Minibinder design against nucleoside diphosphate kinase regulator

Target sequence: MSNHIIVTTGIYDAIKDTLRRKKVSIEEEKRLTEELRKAKQVLRRDLPPDIVTVGRKVTLKDHTLDFEHEYIFVASTKEKLKKNKLSILSDIALAVVGYKVGDVINWPFRDGERKIEILKVEAWEG

Starting binder: DNNASFKVERRIAFEATLKKFEKILKEIKSGSSSSSSKLKELKAALKKFYNLIVKVYKAMKAAGDKDAKEFKKIVKEYKKLLKEGLQ

The two are predicted to dock like this:
Amino acid sequence: MSNHIIVTTGIYDAIKDTLRRKKVSIEEEKRLTEELRKAKQVLRRDLPPDIVTVGRKVTLKDHTLDFEHEYIFVASTKEKLKKNKLSILSDIALAVVGYKVGDVINWPFRDGERKIEILKVEAWEG
Amino acid sequence: DNNASFKVERRIAFEATLKKFEKILKEIKSGSSSSSSKLKELKAALKKFYNLIVKVYKAMKAAGDKDAKEFKKIVKEYKKLLKEGLQ
Repeated sequence: MSNHIIVTTGIYDAIKDTLRRKKVSIEEEKRLTEELRKAKQVLRRDLPPDIVTVGRKVTLKDHTLDFEHEYIFVASTKEKLKKNKLSILSDIALAVVGYKVGDVINWPFRDGERKIEILKVEAWEG
Repeated sequence: DNNASFKVERRIAFEATLKKFEKILKEIKSGSSSSSSKLKELKAALKKFYNLIVKVYKAMKAAGDKDAKEFKKIVKEYKKLLKEGLQ
């Protein structure tokens, strides 16, 4: 049950395209392929409010590096890095997209495994 | 592969941890509270974070990333703290 991500069809397709374009490492590709295979696709209106997705403000705890940070995940065309607006397809976003508040994810980032906890998800008016 | 968001997120992570370690080290050296276990934890965390930022720096340098010089500065700061934490 808690082993599958919940995403909209649009986000599902965007992740799949990222994998096709080889925009991630081999280990990240393997993990995301498995997540997509198990994914539950829903309409935007049926997406639970505590799920990490585009258009939401997300607070993450990194247990490996021992810090918390707040991100705003946006469509790639709306990235504004100085305002903490990162693409939903950035590697930190791909690690947590479709997961919910309270989930803890061990993610094989290119530069080392990190243990990420989702502390908070909030609506963001862009 | 040289995604701007990758560099921004990694800079955020390392700057946050660096600030935290500088604060802890300062507290230990001021004598407000000293414990061998607290210092041991600091050494282990500094070593772990140093290894991570060196990997990032090497990857940026190999790719010809112009921001490699800024990450080299971060590597130097962690190395300095690692030396101070061992003494």

Every structure and every effect on binding described here is a computed prediction, not a measurement.

1. The first candidate makes the substitution S5->Y in the binder's first helix and ranks far worse than the start. The serine rests against target L86, whereas the tyrosine version cannot be placed reliably on the target. A large ring may not fit there. The start remains the working design.

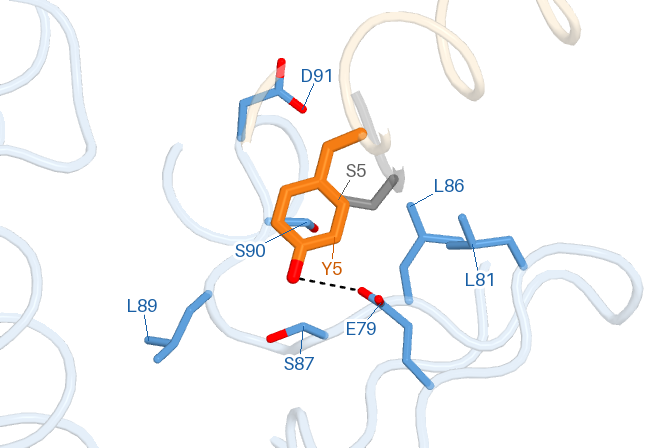
S5->Y near target L81, L86 and S90, with the old side chain gray, the new one orange and target residues blue. Only one of the repeated predictions is pictured each time, with dashes for its possible hydrogen bonds; some don't hold up in repeat predictions, and the text doesn't count them.

2. S5->E, F6->H and A13->M in the first helix join V56->R in the second, and predicted affinity decreases sharply. In the working design, S5 lies against target L86, A13 against target F67, and both F6 and V56 against target D111. The candidate has no dependable binding mode, so the loss cannot be traced to any one change.

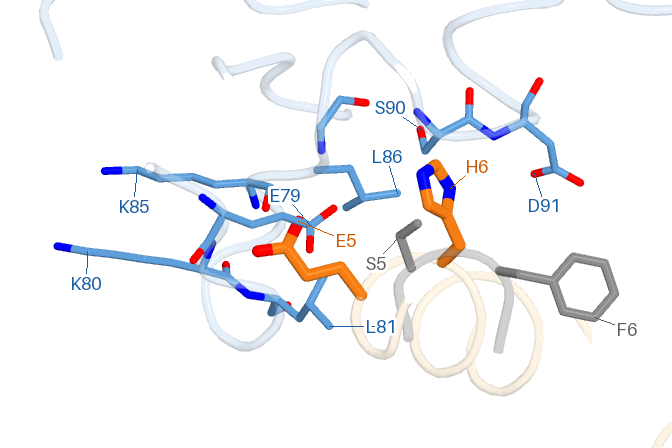
F6->H and S5->E, laid onto the earlier pose, near target E79, L86 and D91.

3. With S5->I, A16->E, T17->V and V56->Y, the modelled interaction gets much weaker. The original residues touch target L86, F67, L65 and D111, respectively. Extra bulk, or a charge beside the target's F67 ring, could be responsible, but the new complex is too uncertain to tell.

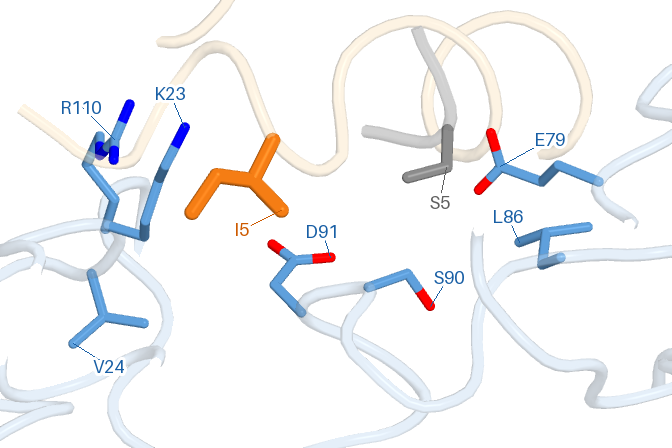
S5->I, laid onto the earlier pose, near target E79, L86 and S90.

4. E9->L alone has a strongly negative predicted effect. This first-helix glutamate forms a hydrogen bond to target Y71 and a salt bridge with target R114, while lying against Y71 and I92. Leucine can make neither polar interaction, which probably explains why no convincing complex emerges.

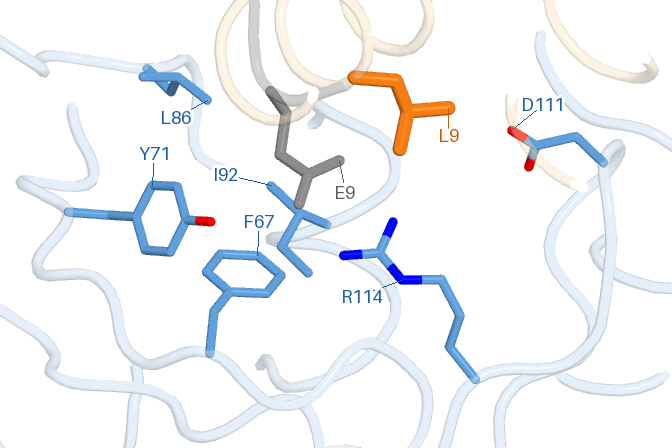
E9->L, laid onto the earlier pose, near target Y71, I92 and R114.

5. F49->V, in the second helix, ranks better. Phenylalanine contacts target T64 and L65, while valine keeps only L65. Binder T17 gains a hydrogen bond to the backbone of target L65, although binder K20 now sits near the like charge of target K61. The smaller side chain may let the helices settle more favorably against this loop. This candidate becomes the working design.

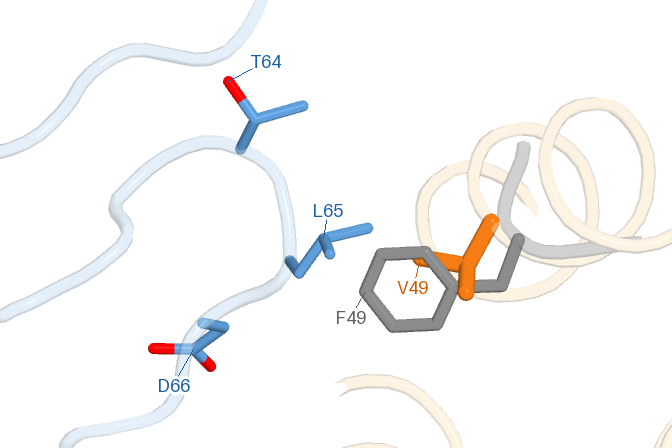
F49->V beside target T64, L65 and D66.

6. Combining D1->A, F6->Q, E9->Y and T17->W gives a candidate far inferior by the score. Binder D1 has no steady contact to lose. F6, however, leans on target R110 and D111, E9 engages target Y71 and R114, and T17 bonds to the target's L65 backbone. No trustworthy arrangement replaces these contacts, and the combination does not single out a cause.

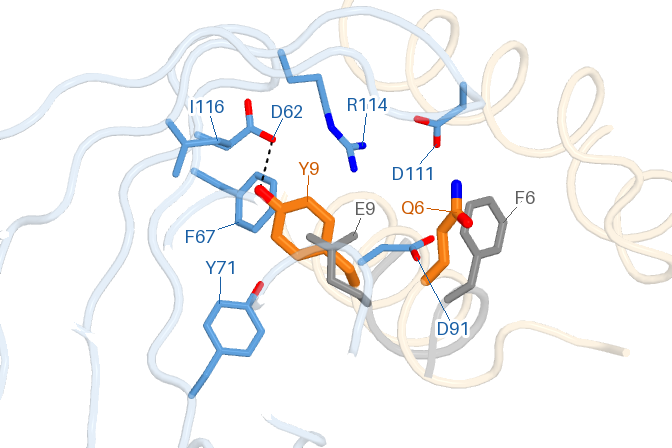
E9->Y and F6->Q near target Y71, D111 and R114.

7. D1->N on its own leaves predicted affinity essentially unchanged. In the binder's N-terminal loop, the aspartate has no stable partner and the asparagine only grazes target K23, so the position seems to matter little. The working design keeps D1.

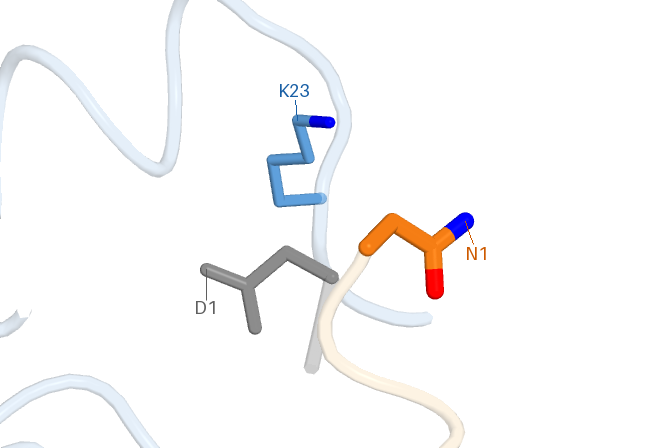
D1->N near target K23, with the old binder laid onto the new pose.

8. Taken singly, F6->Q makes the modelled interaction much weaker. The phenylalanine ring lies against target R110 and D111, and with glutamine the binder's placement becomes uncertain. Even charged residues offer nonpolar carbon surface, which a broad ring probably covers better than a flexible amide.

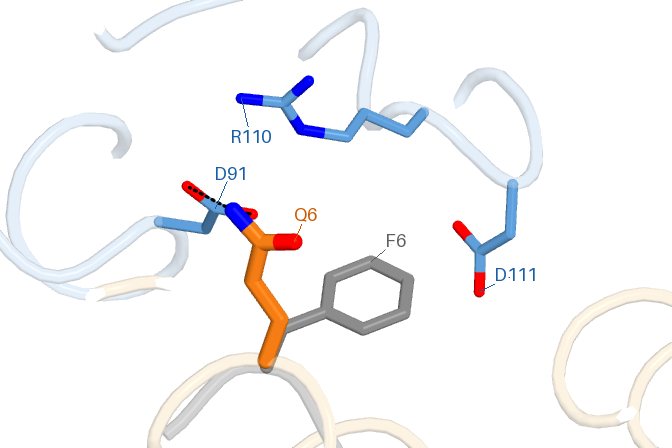
F6->Q near target D91, R110 and D111.

9. E9->Y by itself ranks far worse. Tyrosine can form hydrogen bonds, but it is bulky and lacks the charge that pairs glutamate with target R114. As with leucine, no reliable complex is predicted, which suggests that the site by target Y71 and R114 calls for a carboxylate.

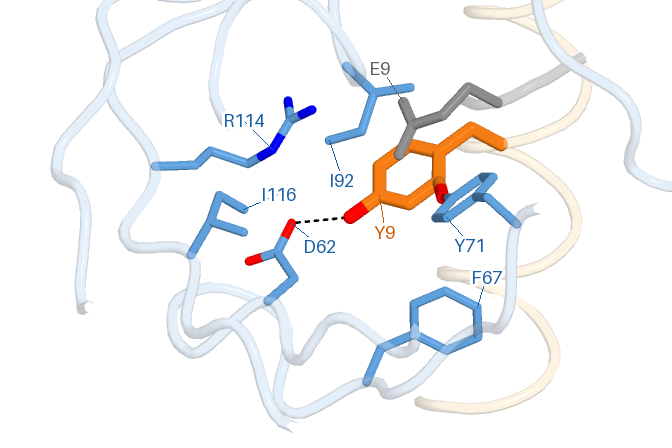
E9->Y among target F67, Y71, I92 and R114.

10. For E9->L, R10->G, A13->V and V56->A together, the predicted effect is strongly negative. Besides the acid at position 9, the binder gives up the arginine that bridges to target D91 and D111, and alters side chains facing target F67 and D111. Glycine may also loosen the helix. The binding geometry is unresolved, and E9->L alone could account for that.

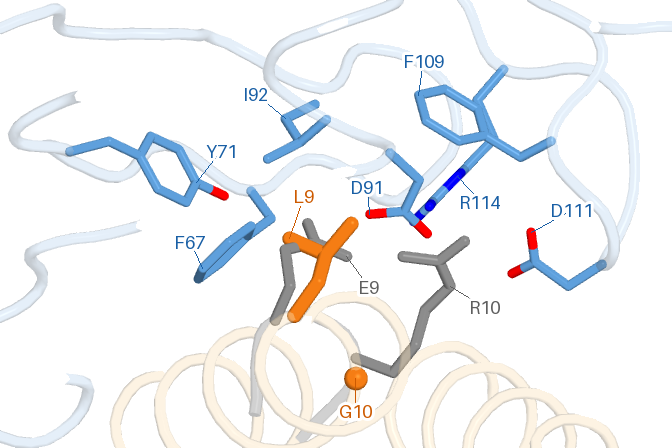
E9->L and R10->G near target Y71, D91, D111 and R114.

11. The candidate carrying E9->M, A16->L, K20->I and V56->M is far inferior by the score. It removes the charges that pair binder E9 with target R114 and binder K20 with target D66, and enlarges the residues facing target F67 and D111. Lost salt bridges are a plausible cause, though there is no dependable structure to check.

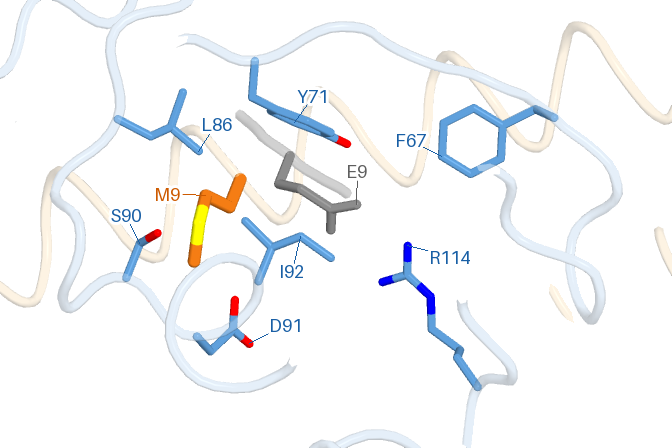
E9->M, laid onto the earlier pose, near target Y71, I92 and R114.

12. With K20->Y in the first helix, predicted affinity decreases steeply. Lysine lies against target D66 and forms a salt bridge with it, while the tyrosine variant finds no well-defined placement. Any relief from repulsion by target K61 seems outweighed by the lost pairing or the added bulk.

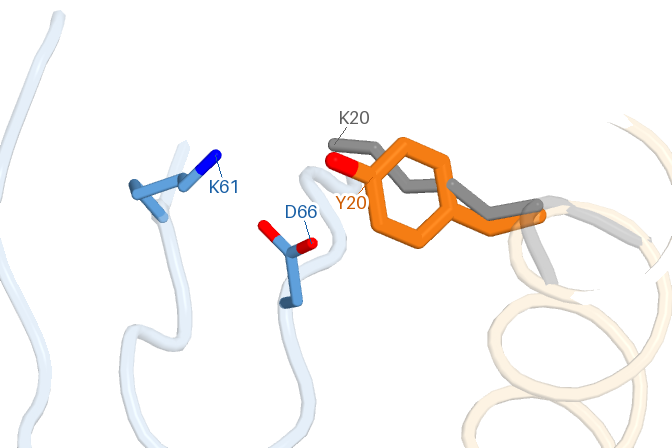
K20->Y, laid onto the earlier pose, near target K61 and D66.

13. V8->F, E9->D, T17->Q and V49->R come together, and the modelled interaction gets stronger. In the first helix, F8 extends valine's contact with target L81 to N84 and L86. D9 keeps the bonds to target Y71 and R114, but no longer touches I92 or sits near the like charge of D91. Q17 retains the hydrogen bond to the target's L65 backbone without threonine's packing, and R49 trades contact with L65 for a salt bridge to target D66. Elsewhere, binder I12, V56 and A59 gain contacts with target F67, L65 and D111, respectively, while binder K20 leaves the vicinity of target K61 and stops packing against D66. The credit cannot be divided from this result, and all four substitutions enter the working design.

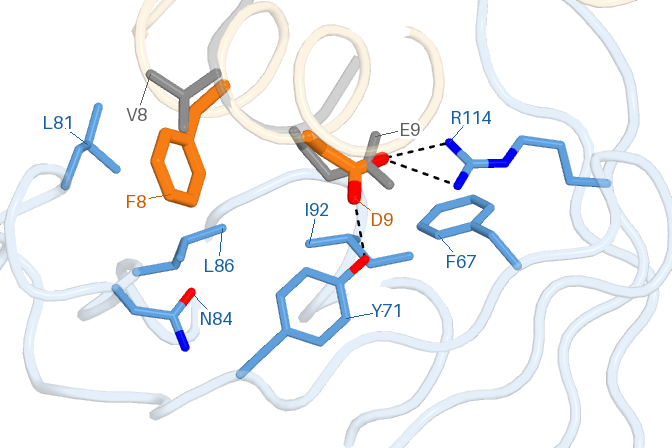
E9->D and V8->F near target Y71, L81, N84, L86 and R114.

14. The set S5->M, F6->N, R10->P and Q17->A ranks far worse. Binder S5 only brushes the target around L86, but the other changes remove the ring on target R110 and D111, the salt bridges to D91 and D111, and the bond to the L65 backbone. Proline is also likely to distort the first helix. With no credible complex, these effects cannot be separated.

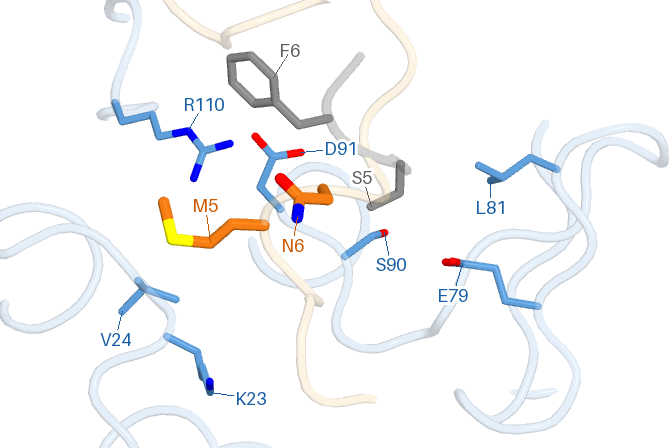
S5->M and F6->N, laid onto the earlier pose, near target E79, S90 and R110.

15. The reversion D9->E has a negative predicted effect. Glutamate keeps the bonds to target Y71 and R114 and regains contact with I92. However, binder N3 loses a hydrogen bond to target R110, binder V56 leaves target L65, and binder R49 exchanges its salt bridge with target D66 for packing on L65. The shorter acid appears to position the rest of the binder better, and D9 stays.

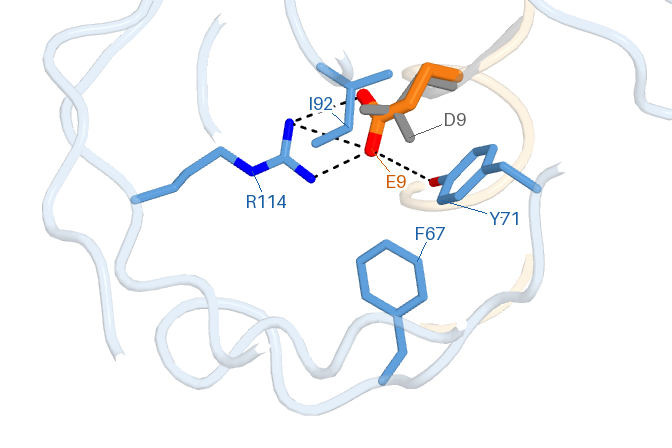
D9->E beside target Y71, I92 and R114.

16. A16->T, in the first helix, is superior by the score. Both side chains rest on target F67, and the gains appear elsewhere: binder S5 settles against target L86, and binder Q17 adds a hydrogen bond to the backbone of target D66. The slightly larger residue may adjust how the helix sits. The working design takes T16.

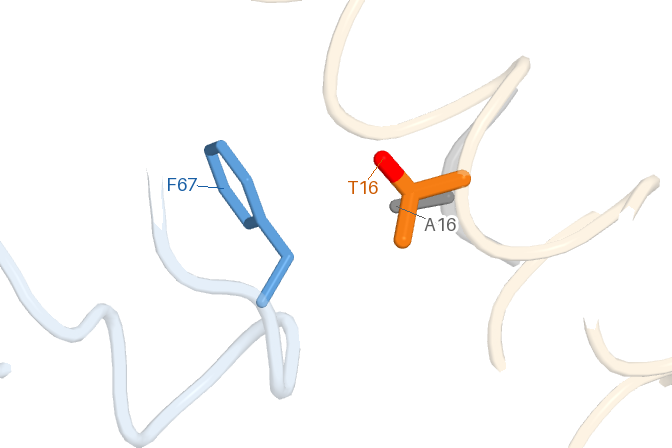
A16->T beside target F67.

17. With Q17->N, predicted affinity decreases greatly. Glutamine bonds to the backbone of target L65 and D66, while the shorter asparagine reaches only L65. The binder also loses the R49 salt bridge to target D66, the I12 contact with target F67 and the K55 contact with target L65. New packing of D9 on target Y71 and R49 on target L65 does not compensate. Glutamine's reach probably helps hold this arrangement together, and Q17 stays.

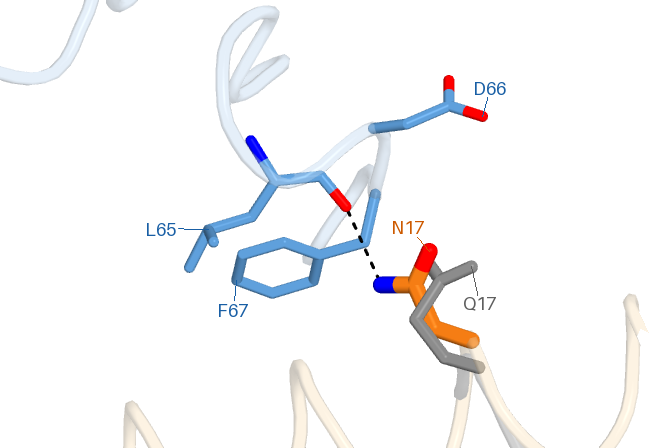
Q17->N beside target L65, D66 and F67.

The best design is candidate 16, which ranks far better than the start and carries V8->F, E9->D, A16->T, T17->Q and F49->R, the last by way of valine.

Final binder: DNNASFKFDRRIAFETQLKKFEKILKEIKSGSSSSSSKLKELKAALKKRYNLIVKVYKAMKAAGDKDAKEFKKIVKEYKKLLKEGLQ

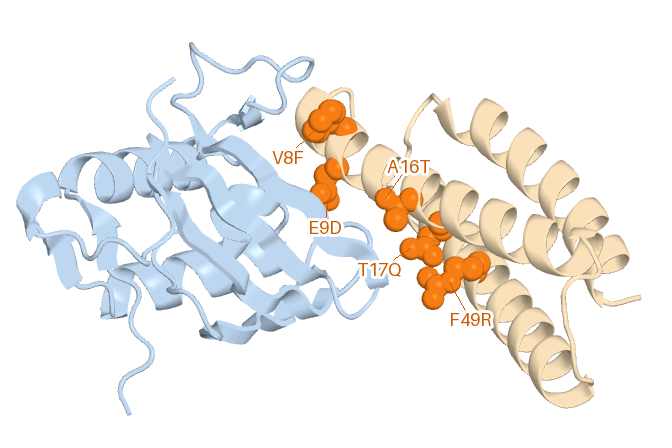
The whole final complex, with the target pale blue, the binder pale orange and side chains that differ from the start as orange spheres.

The predictions favor a binder whose first helix carries most of the interface. The clearest preference is for an acid at position 9, facing target Y71 and R114, with aspartate ahead of glutamate where they are directly compared. Single substitutions also support phenylalanine at 6 against target R110 and D111, threonine at 16 on target F67, glutamine at 17 reaching the target's L65 and D66 backbone, and lysine at 20, which in the final model bonds to the D66 backbone.

Other binder features are plausible but never isolated: F8 on target L81 and L86, R10 paired with target D91 and D111, I12 and A13 around target F67, and R49 paired with target D66. The second helix adds packing through K55 and V56 on target L65 and A59 on target D111.

The predictions argue against a large ring at binder position 5, glutamine at 6, an uncharged residue at 9, asparagine in place of glutamine at 17, and tyrosine at 20. At 49 they prefer valine to the bulkier phenylalanine. Overall, they favor keeping the charge pairs intact while tuning side-chain length and packing around them.